# Changing a minibinder against a Nonlabens response regulator domain

A phenylalanine at the start of a helix, with leucines and charged side chains nearby, marks this site on a response regulatory domain-containing protein from Nonlabens. Every structure and binding effect here came from prediction, so each is a plausible guess rather than a measurement.

Target sequence: MQRKNIVYIEDRLEDIQLFKRIIKKEFSDSNFISFDDSEKVRHLIENNEFEKIRPDLIFIDLKMPKISGLELLGDLNKQEFRRIPKIMFSSSTINSDIEHAYNLGANSYVEKPKSFQSLKYTVVSAVKYWVEINLS

Starting binder, 69 residues: QPFYGLEFYGPSLVKKLANMKGGEEQFKAFLDYMSEELGEEIDENDKEFIPVLKKQLKELIKEIKKAKQ

Each round changed the incumbent, the best binder so far, and was judged against it.

## Round 1: E7Q/D46E

Binder loop residue E7 grazed target K114 and S115, while D46, in another loop, formed a salt bridge with target R21. The variant was predicted to bind much more weakly and could not be placed reliably. Glutamate kept the charge at 46, so its extra length, or the charge lost at 7, may have mattered.

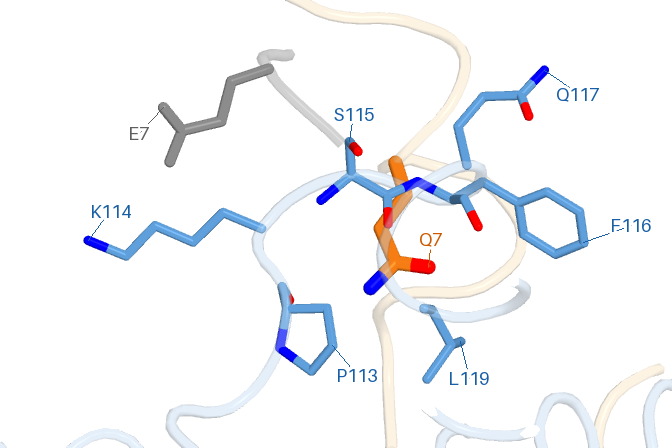
E7Q overlaid on the earlier pose near target K114 and S115, with the old side chain gray, the new orange and target residues blue. The close-ups each come from a single predicted structure, whose polar contacts are dashed; only those that persist from model to model count as bonds in the text.

## Round 2: F8Q/L38E/K55R

Binder loop residue F8 lay against target L18, K114, S115, F116 and L119, and its backbone hydrogen-bonded to F116. L38, in helix 2, touched target R21 and F116; K55, in helix 3, paired with target E14. These changes were predicted to be deleterious. No dependable pose emerged, perhaps because two hydrophobic contacts had turned polar.

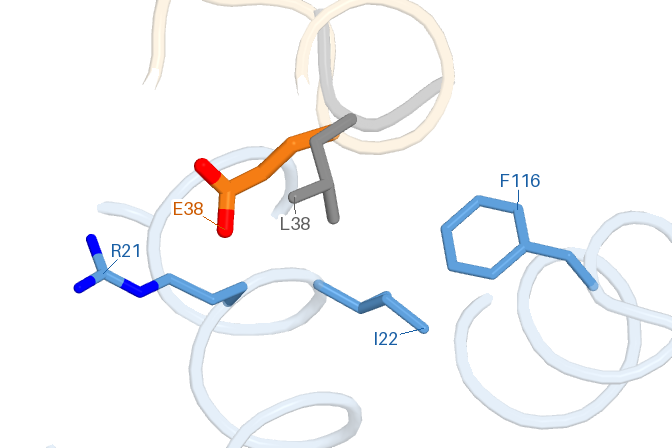
L38E overlaid on the earlier pose beside target R21, I22 and F116.

## Round 3: L38E/D46G

Both binder positions met target R21, one by packing and one by charge. A far weaker binder was expected, and its placement was uncertain. Glutamate at 38 apparently could not make up for losing both the leucine and the aspartate.

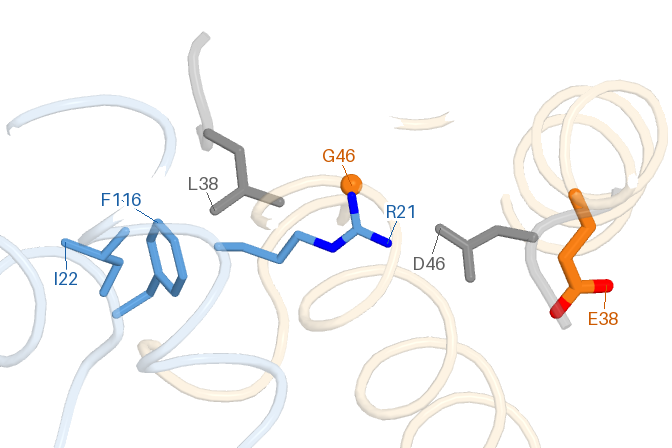
L38E/D46G overlaid on the earlier pose near target R21 and F116.

## Round 4: F8Y/E48L/K55I

This round added a hydroxyl to the binder's F8 ring and replaced E48 and K55, salt-bridge partners of target K20 and E14. The predicted effect was strongly deleterious, with no credible complex. Neither aliphatic replacement could pair with a charge, which may have contributed.

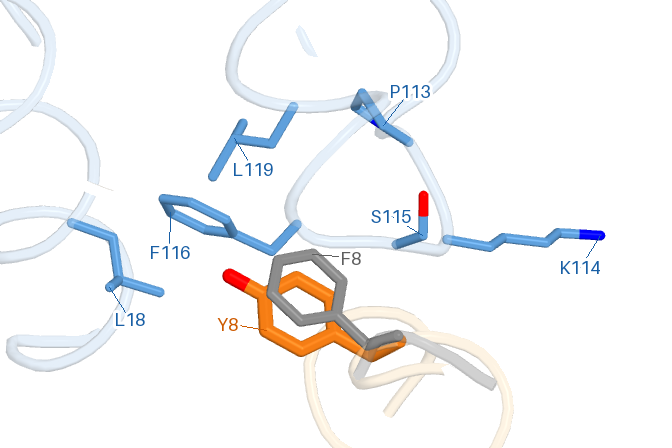
F8Y among target L18, F116 and L119.

## Round 5: M20A/E37M

Binder M20, in a loop, had no lasting target contact. E37, in helix 2, touched target F116 and hydrogen-bonded to Q117 and, through backbone, K120. The variant was predicted to bind more tightly and became the incumbent.

M37 kept only the F116 contact, and A20 made none. Binder Y4 settled against target D15, L18 and L119, while the first three binder residues lost some contacts. Methionine plausibly suited an aromatic neighbor better than glutamate, though neither change was tested alone.

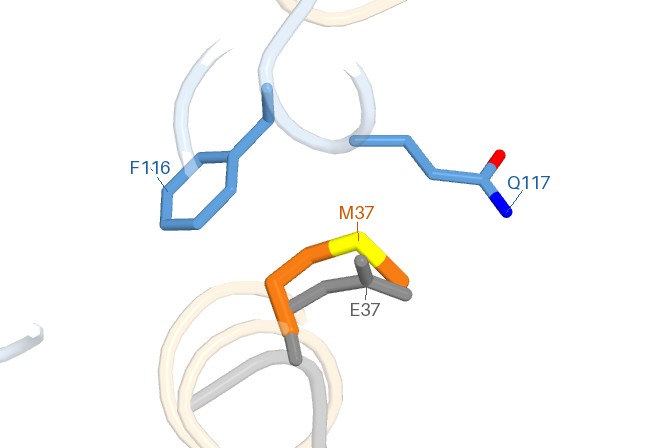
E37M beside target F116 and Q117.

## Round 6: Q1H/P2V/F8L

Binder Q1 and P2 only brushed target R12, whereas F8 retained its broad contacts around target F116. Predicted binding became much weaker, and the pose was unresolved. Leucine is hydrophobic but may have lacked the ring's reach and flat surface.

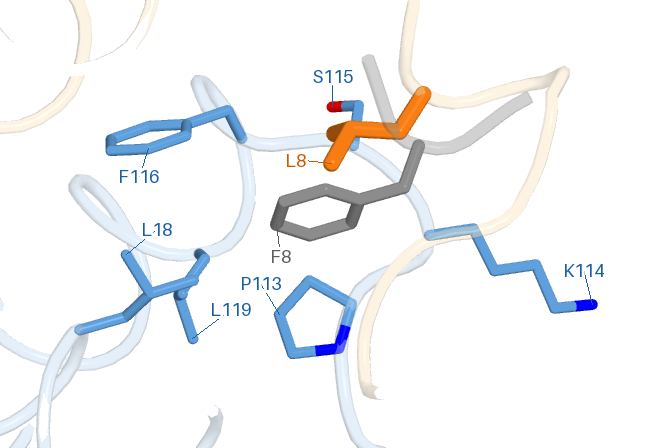
F8L overlaid on the earlier pose among target L18, F116 and L119.

## Round 7: F3M/F8M

Methionine replaced two binder loop rings: F3, against target K112 and P113, and F8, beside target F116. The pair was predicted to be highly deleterious. No trustworthy arrangement appeared, suggesting that flexible side chains could not replace both rings at once.

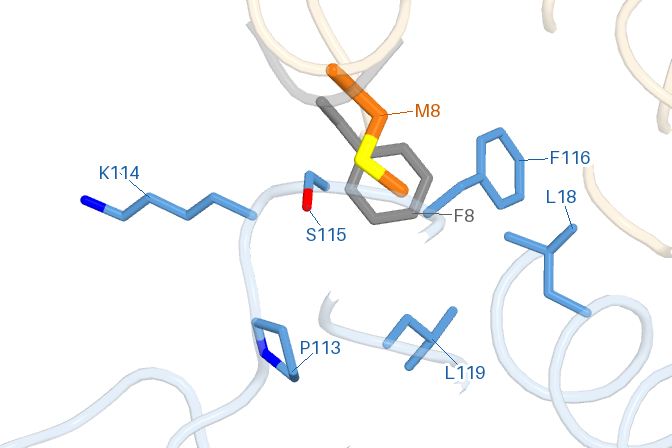
F8M near target L18, F116 and L119.

## Round 8: P2A/F3V/F8Y

These changes involved the same two binder rings and P2, which skimmed target R12. The result was expected to be a weaker binder. A2 lost contact, and V3 only grazed target R12 and P113. Y8 kept target K114, S115 and F116 but lost L18, L119 and the backbone bond. Its hydroxyl may have fitted poorly between the leucines.

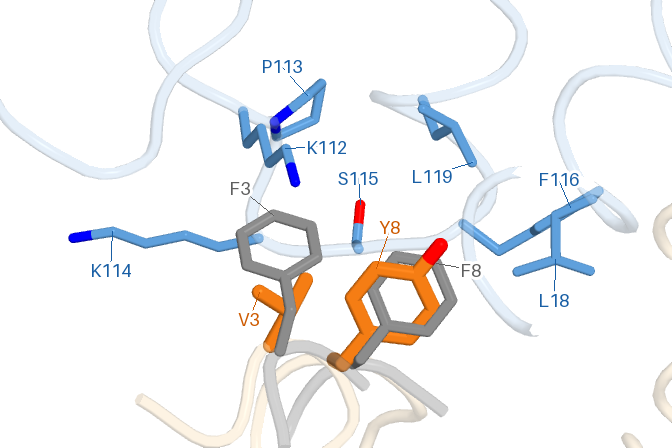
F8Y/F3V near target L18, K112, P113 and F116.

## Round 9: F3Y/Y9D

Binder F3 rested on target K112 and P113, and Y9, in the same loop, lightly touched target L18. Binding was predicted to be far weaker. Y3 instead lay against target R12 and hydrogen-bonded to it, while D9 had no stable partner. Binder F8 lost target L18, K114 and S115, so the new bond probably came with a disturbed loop.

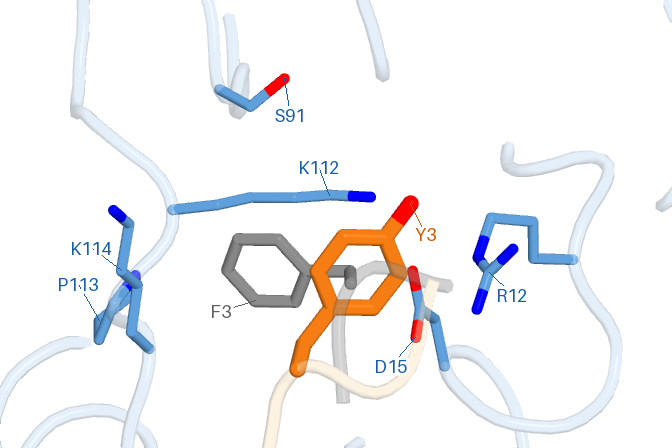
F3Y near target R12, D15 and K112.

## Round 10: M34E/D46A

Binder M34, in helix 2, leaned on target F116, and D46 paired with target R21. The changes were predicted to be severely deleterious and left the placement in doubt. Putting a charge beside the ring and deleting a salt bridge were both plausible costs.

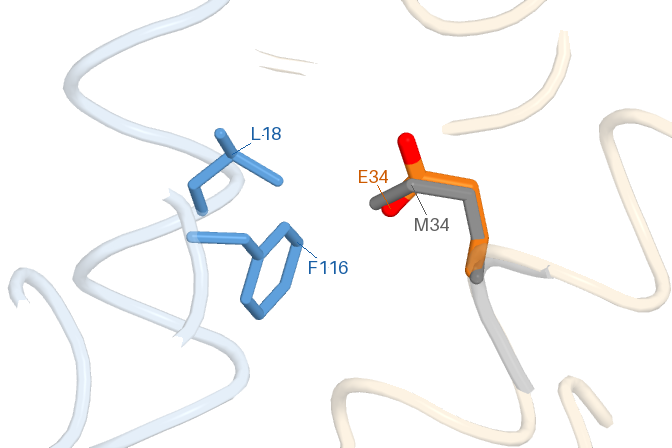
M34E overlaid on the earlier pose beside target L18 and F116.

## Round 11: E7D/L38Y

Binder E7 just reached target K114, while L38 contacted target R21 and F116. This variant was expected to be a much weaker binder, and no reliable pose was found. Tyrosine may have been too bulky or polar for the leucine's space.

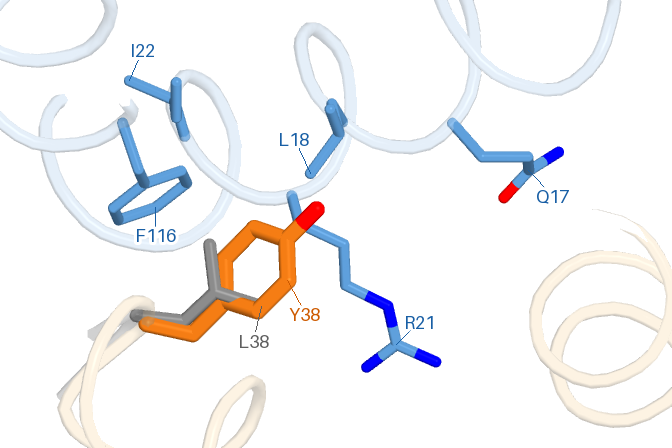
L38Y near target R21, I22 and F116.

## Round 12: M34F/G39E/E48Q

Binder M34 touched target F116, loop residue G39 made a backbone hydrogen bond to target K25, and E48 paired with target K20. Together the changes were predicted to be very deleterious. With the pose uncertain, crowding at 34, lost glycine flexibility and the missing charge all remained possible causes.

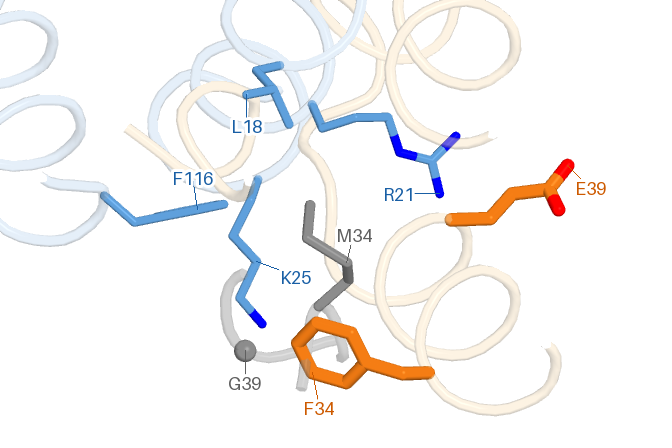
M34F/G39E overlaid on the earlier pose near target L18, K25 and F116.

## Round 13: P2S/Q26A/Q56T

Binder P2 grazed target R12, Q26 in helix 2 had no regular partner, and Q56 in helix 3 brushed target E14. The combination was predicted to be beneficial and became the incumbent.

S2 hydrogen-bonded to target R12, as proline's side chain cannot, while A26 and T56 added no contacts. Binder L38 gained a backbone bond to target K25. Yet binder Y4 lost target L119, M34 lost F116, and F8 lost its backbone bond, so the contacts explained the gain only partly.

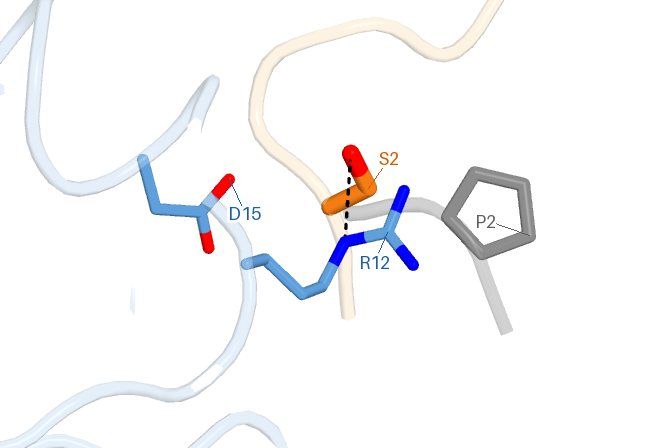
P2S near target R12 and D15, with the old binder overlaid on the new pose.

## Round 14: Q1M/L57E

Binder Q1 skimmed target S91, and L57, in helix 3, made no persistent target contact. The changes were predicted to be neutral, so the incumbent stayed. M1 brushed target K63 and S91, E57 found no partner, and binder F3 traded target K112 for R12. Both changed positions appeared peripheral.

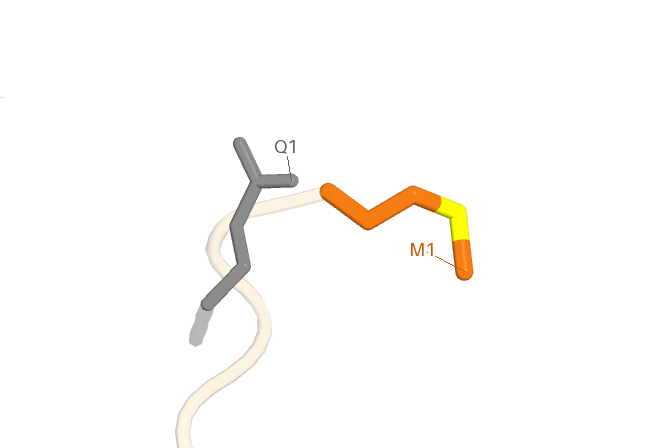
Q1M, with the old binder overlaid on the new pose and no target residue close enough to draw.

## Round 15: Q1K/V52N/K55N

Binder V52, in helix 3, sat against target L13, E14 and Q17; Q1 and K55 lightly touched target S91 and E14, respectively. The variant was predicted to bind far more weakly. K1 lost contact, N52 kept only L13 and Q17, and N55 still grazed E14. Losing a compact hydrophobe and a positive charge near E14 may both have hurt.

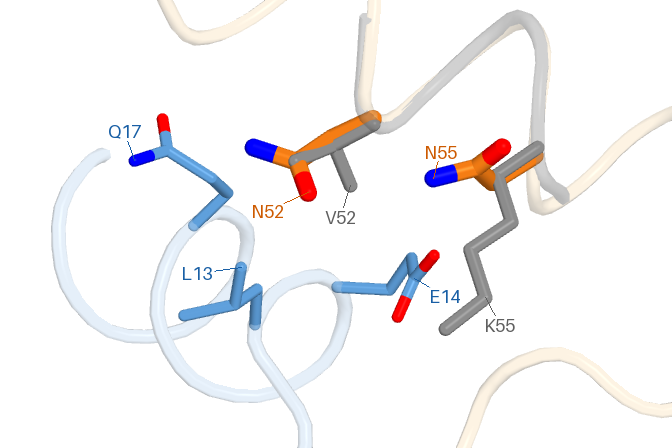
V52N/K55N beside target L13, E14 and Q17.

## Round 16: E7R/Y9R

Flanking binder F8, E7 and Y9 made slight contact with target K114 and L18. A much weaker binder was expected from these changes. The pose shifted: R7 brushed target L18 and K114, R9 had no steady partner, and F8 lost L18 and K114. Repulsion from the target's nearby lysines may have displaced the loop.

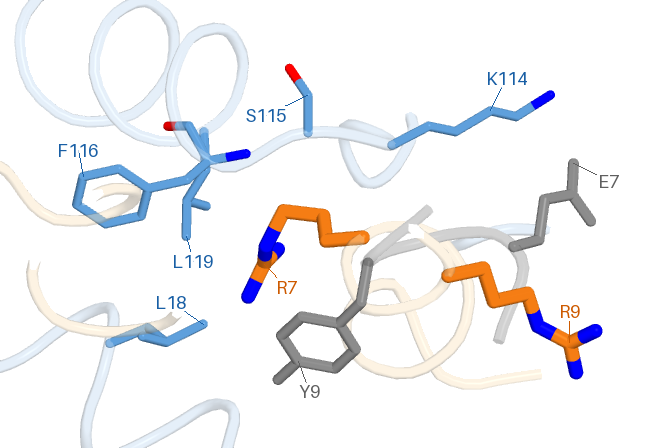
E7R/Y9R near target L18, K114 and F116, with the old binder overlaid on the new pose.

## Round 17: F8Q/E40D

Binder F8 touched target L18, K114, S115 and F116, and loop residue E40 formed a salt bridge with target R21. The prediction was strongly deleterious. Q8 retained only K114, hydrogen-bonding to its backbone, while D40 merely grazed R21 and K25. Glutamine probably could not replace the ring's packing, and aspartate seemed too short for the bridge.

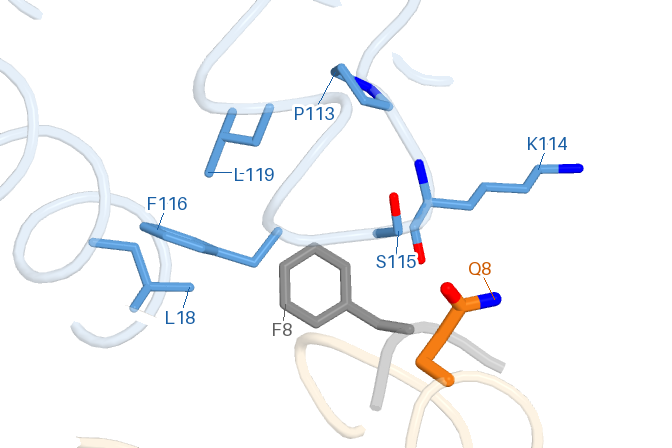
F8Q near target L18, K114 and F116.

## Round 18: F3L/T56L

In this incumbent, binder F3 contacted target D15, F89, K112 and L119, while T56 just reached target E14. The variant was predicted to bind more tightly and took over as incumbent.

L3 kept only K112, and L56 packed against E14. Binder Y4 gained a hydrogen bond to target D15, and F8 gained backbone bonds to K114 and F116, although F8 lost L18 and L38 lost its bond to K25. A better-seated loop or fuller packing at 56 could explain the gain.

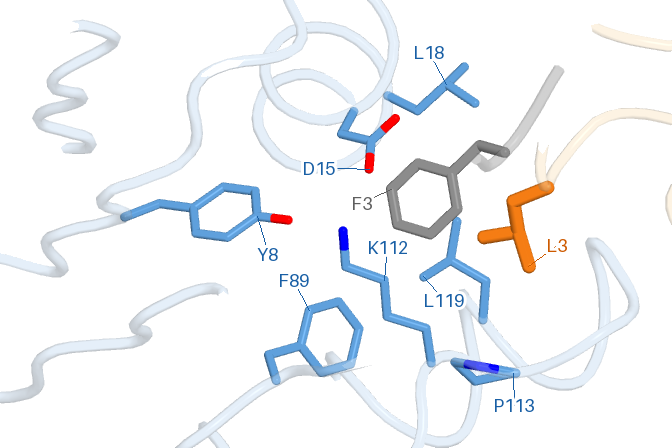
F3L near target D15, F89, K112 and L119.

## What the predictions favor

The best design carried P2S/F3L/M20A/Q26A/E37M/Q56L. It had a confidently modelled interface and was predicted to bind far more tightly than the starting binder.

Final sequence: QSLYGLEFYGPSLVKKLANAKGGEEAFKAFLDYMSEMLGEEIDENDKEFIPVLKKLLKELIKEIKKAKQ

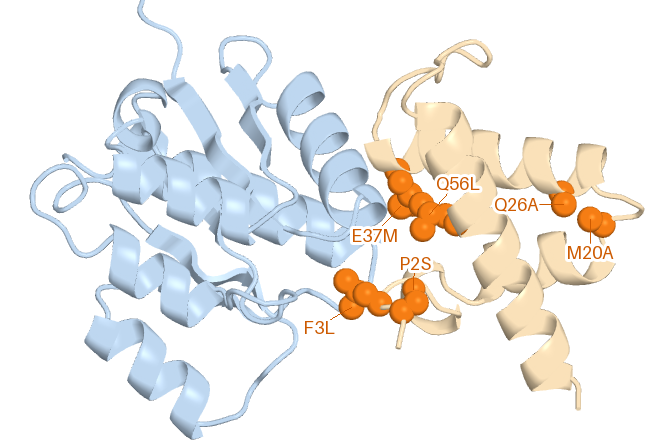
The final complex, with the target pale blue, the binder pale orange and side chains differing from the start as orange spheres.

Because changes always came in groups, preferences at single positions remain inferences. The predictions favor surrounding target F116 with hydrophobic binder residues: F8, Y33, M34, M37 and L38. Position 8 appears to need phenylalanine, with its backbone bonded to target K114 and F116. Nearby, they favor leucine at binder position 3 against target K112, and tyrosine at 4 against D15 and L18.

Along the target helix bearing E14 and R21, the predictions favor binder F49, V52 and L56 for packing, and G39 for a backbone bond to K25. Complementary charges complete the interface: binder E40 and D46 with target R21, E48 with K20, and K55 with E14. Binder E59 remains near target E14, a possible repulsion that was never tested.

The predictions argue against replacing binder F8, flanking it with arginines, putting charge or larger rings at 34 or 38, and removing or resizing the acids that meet target R21.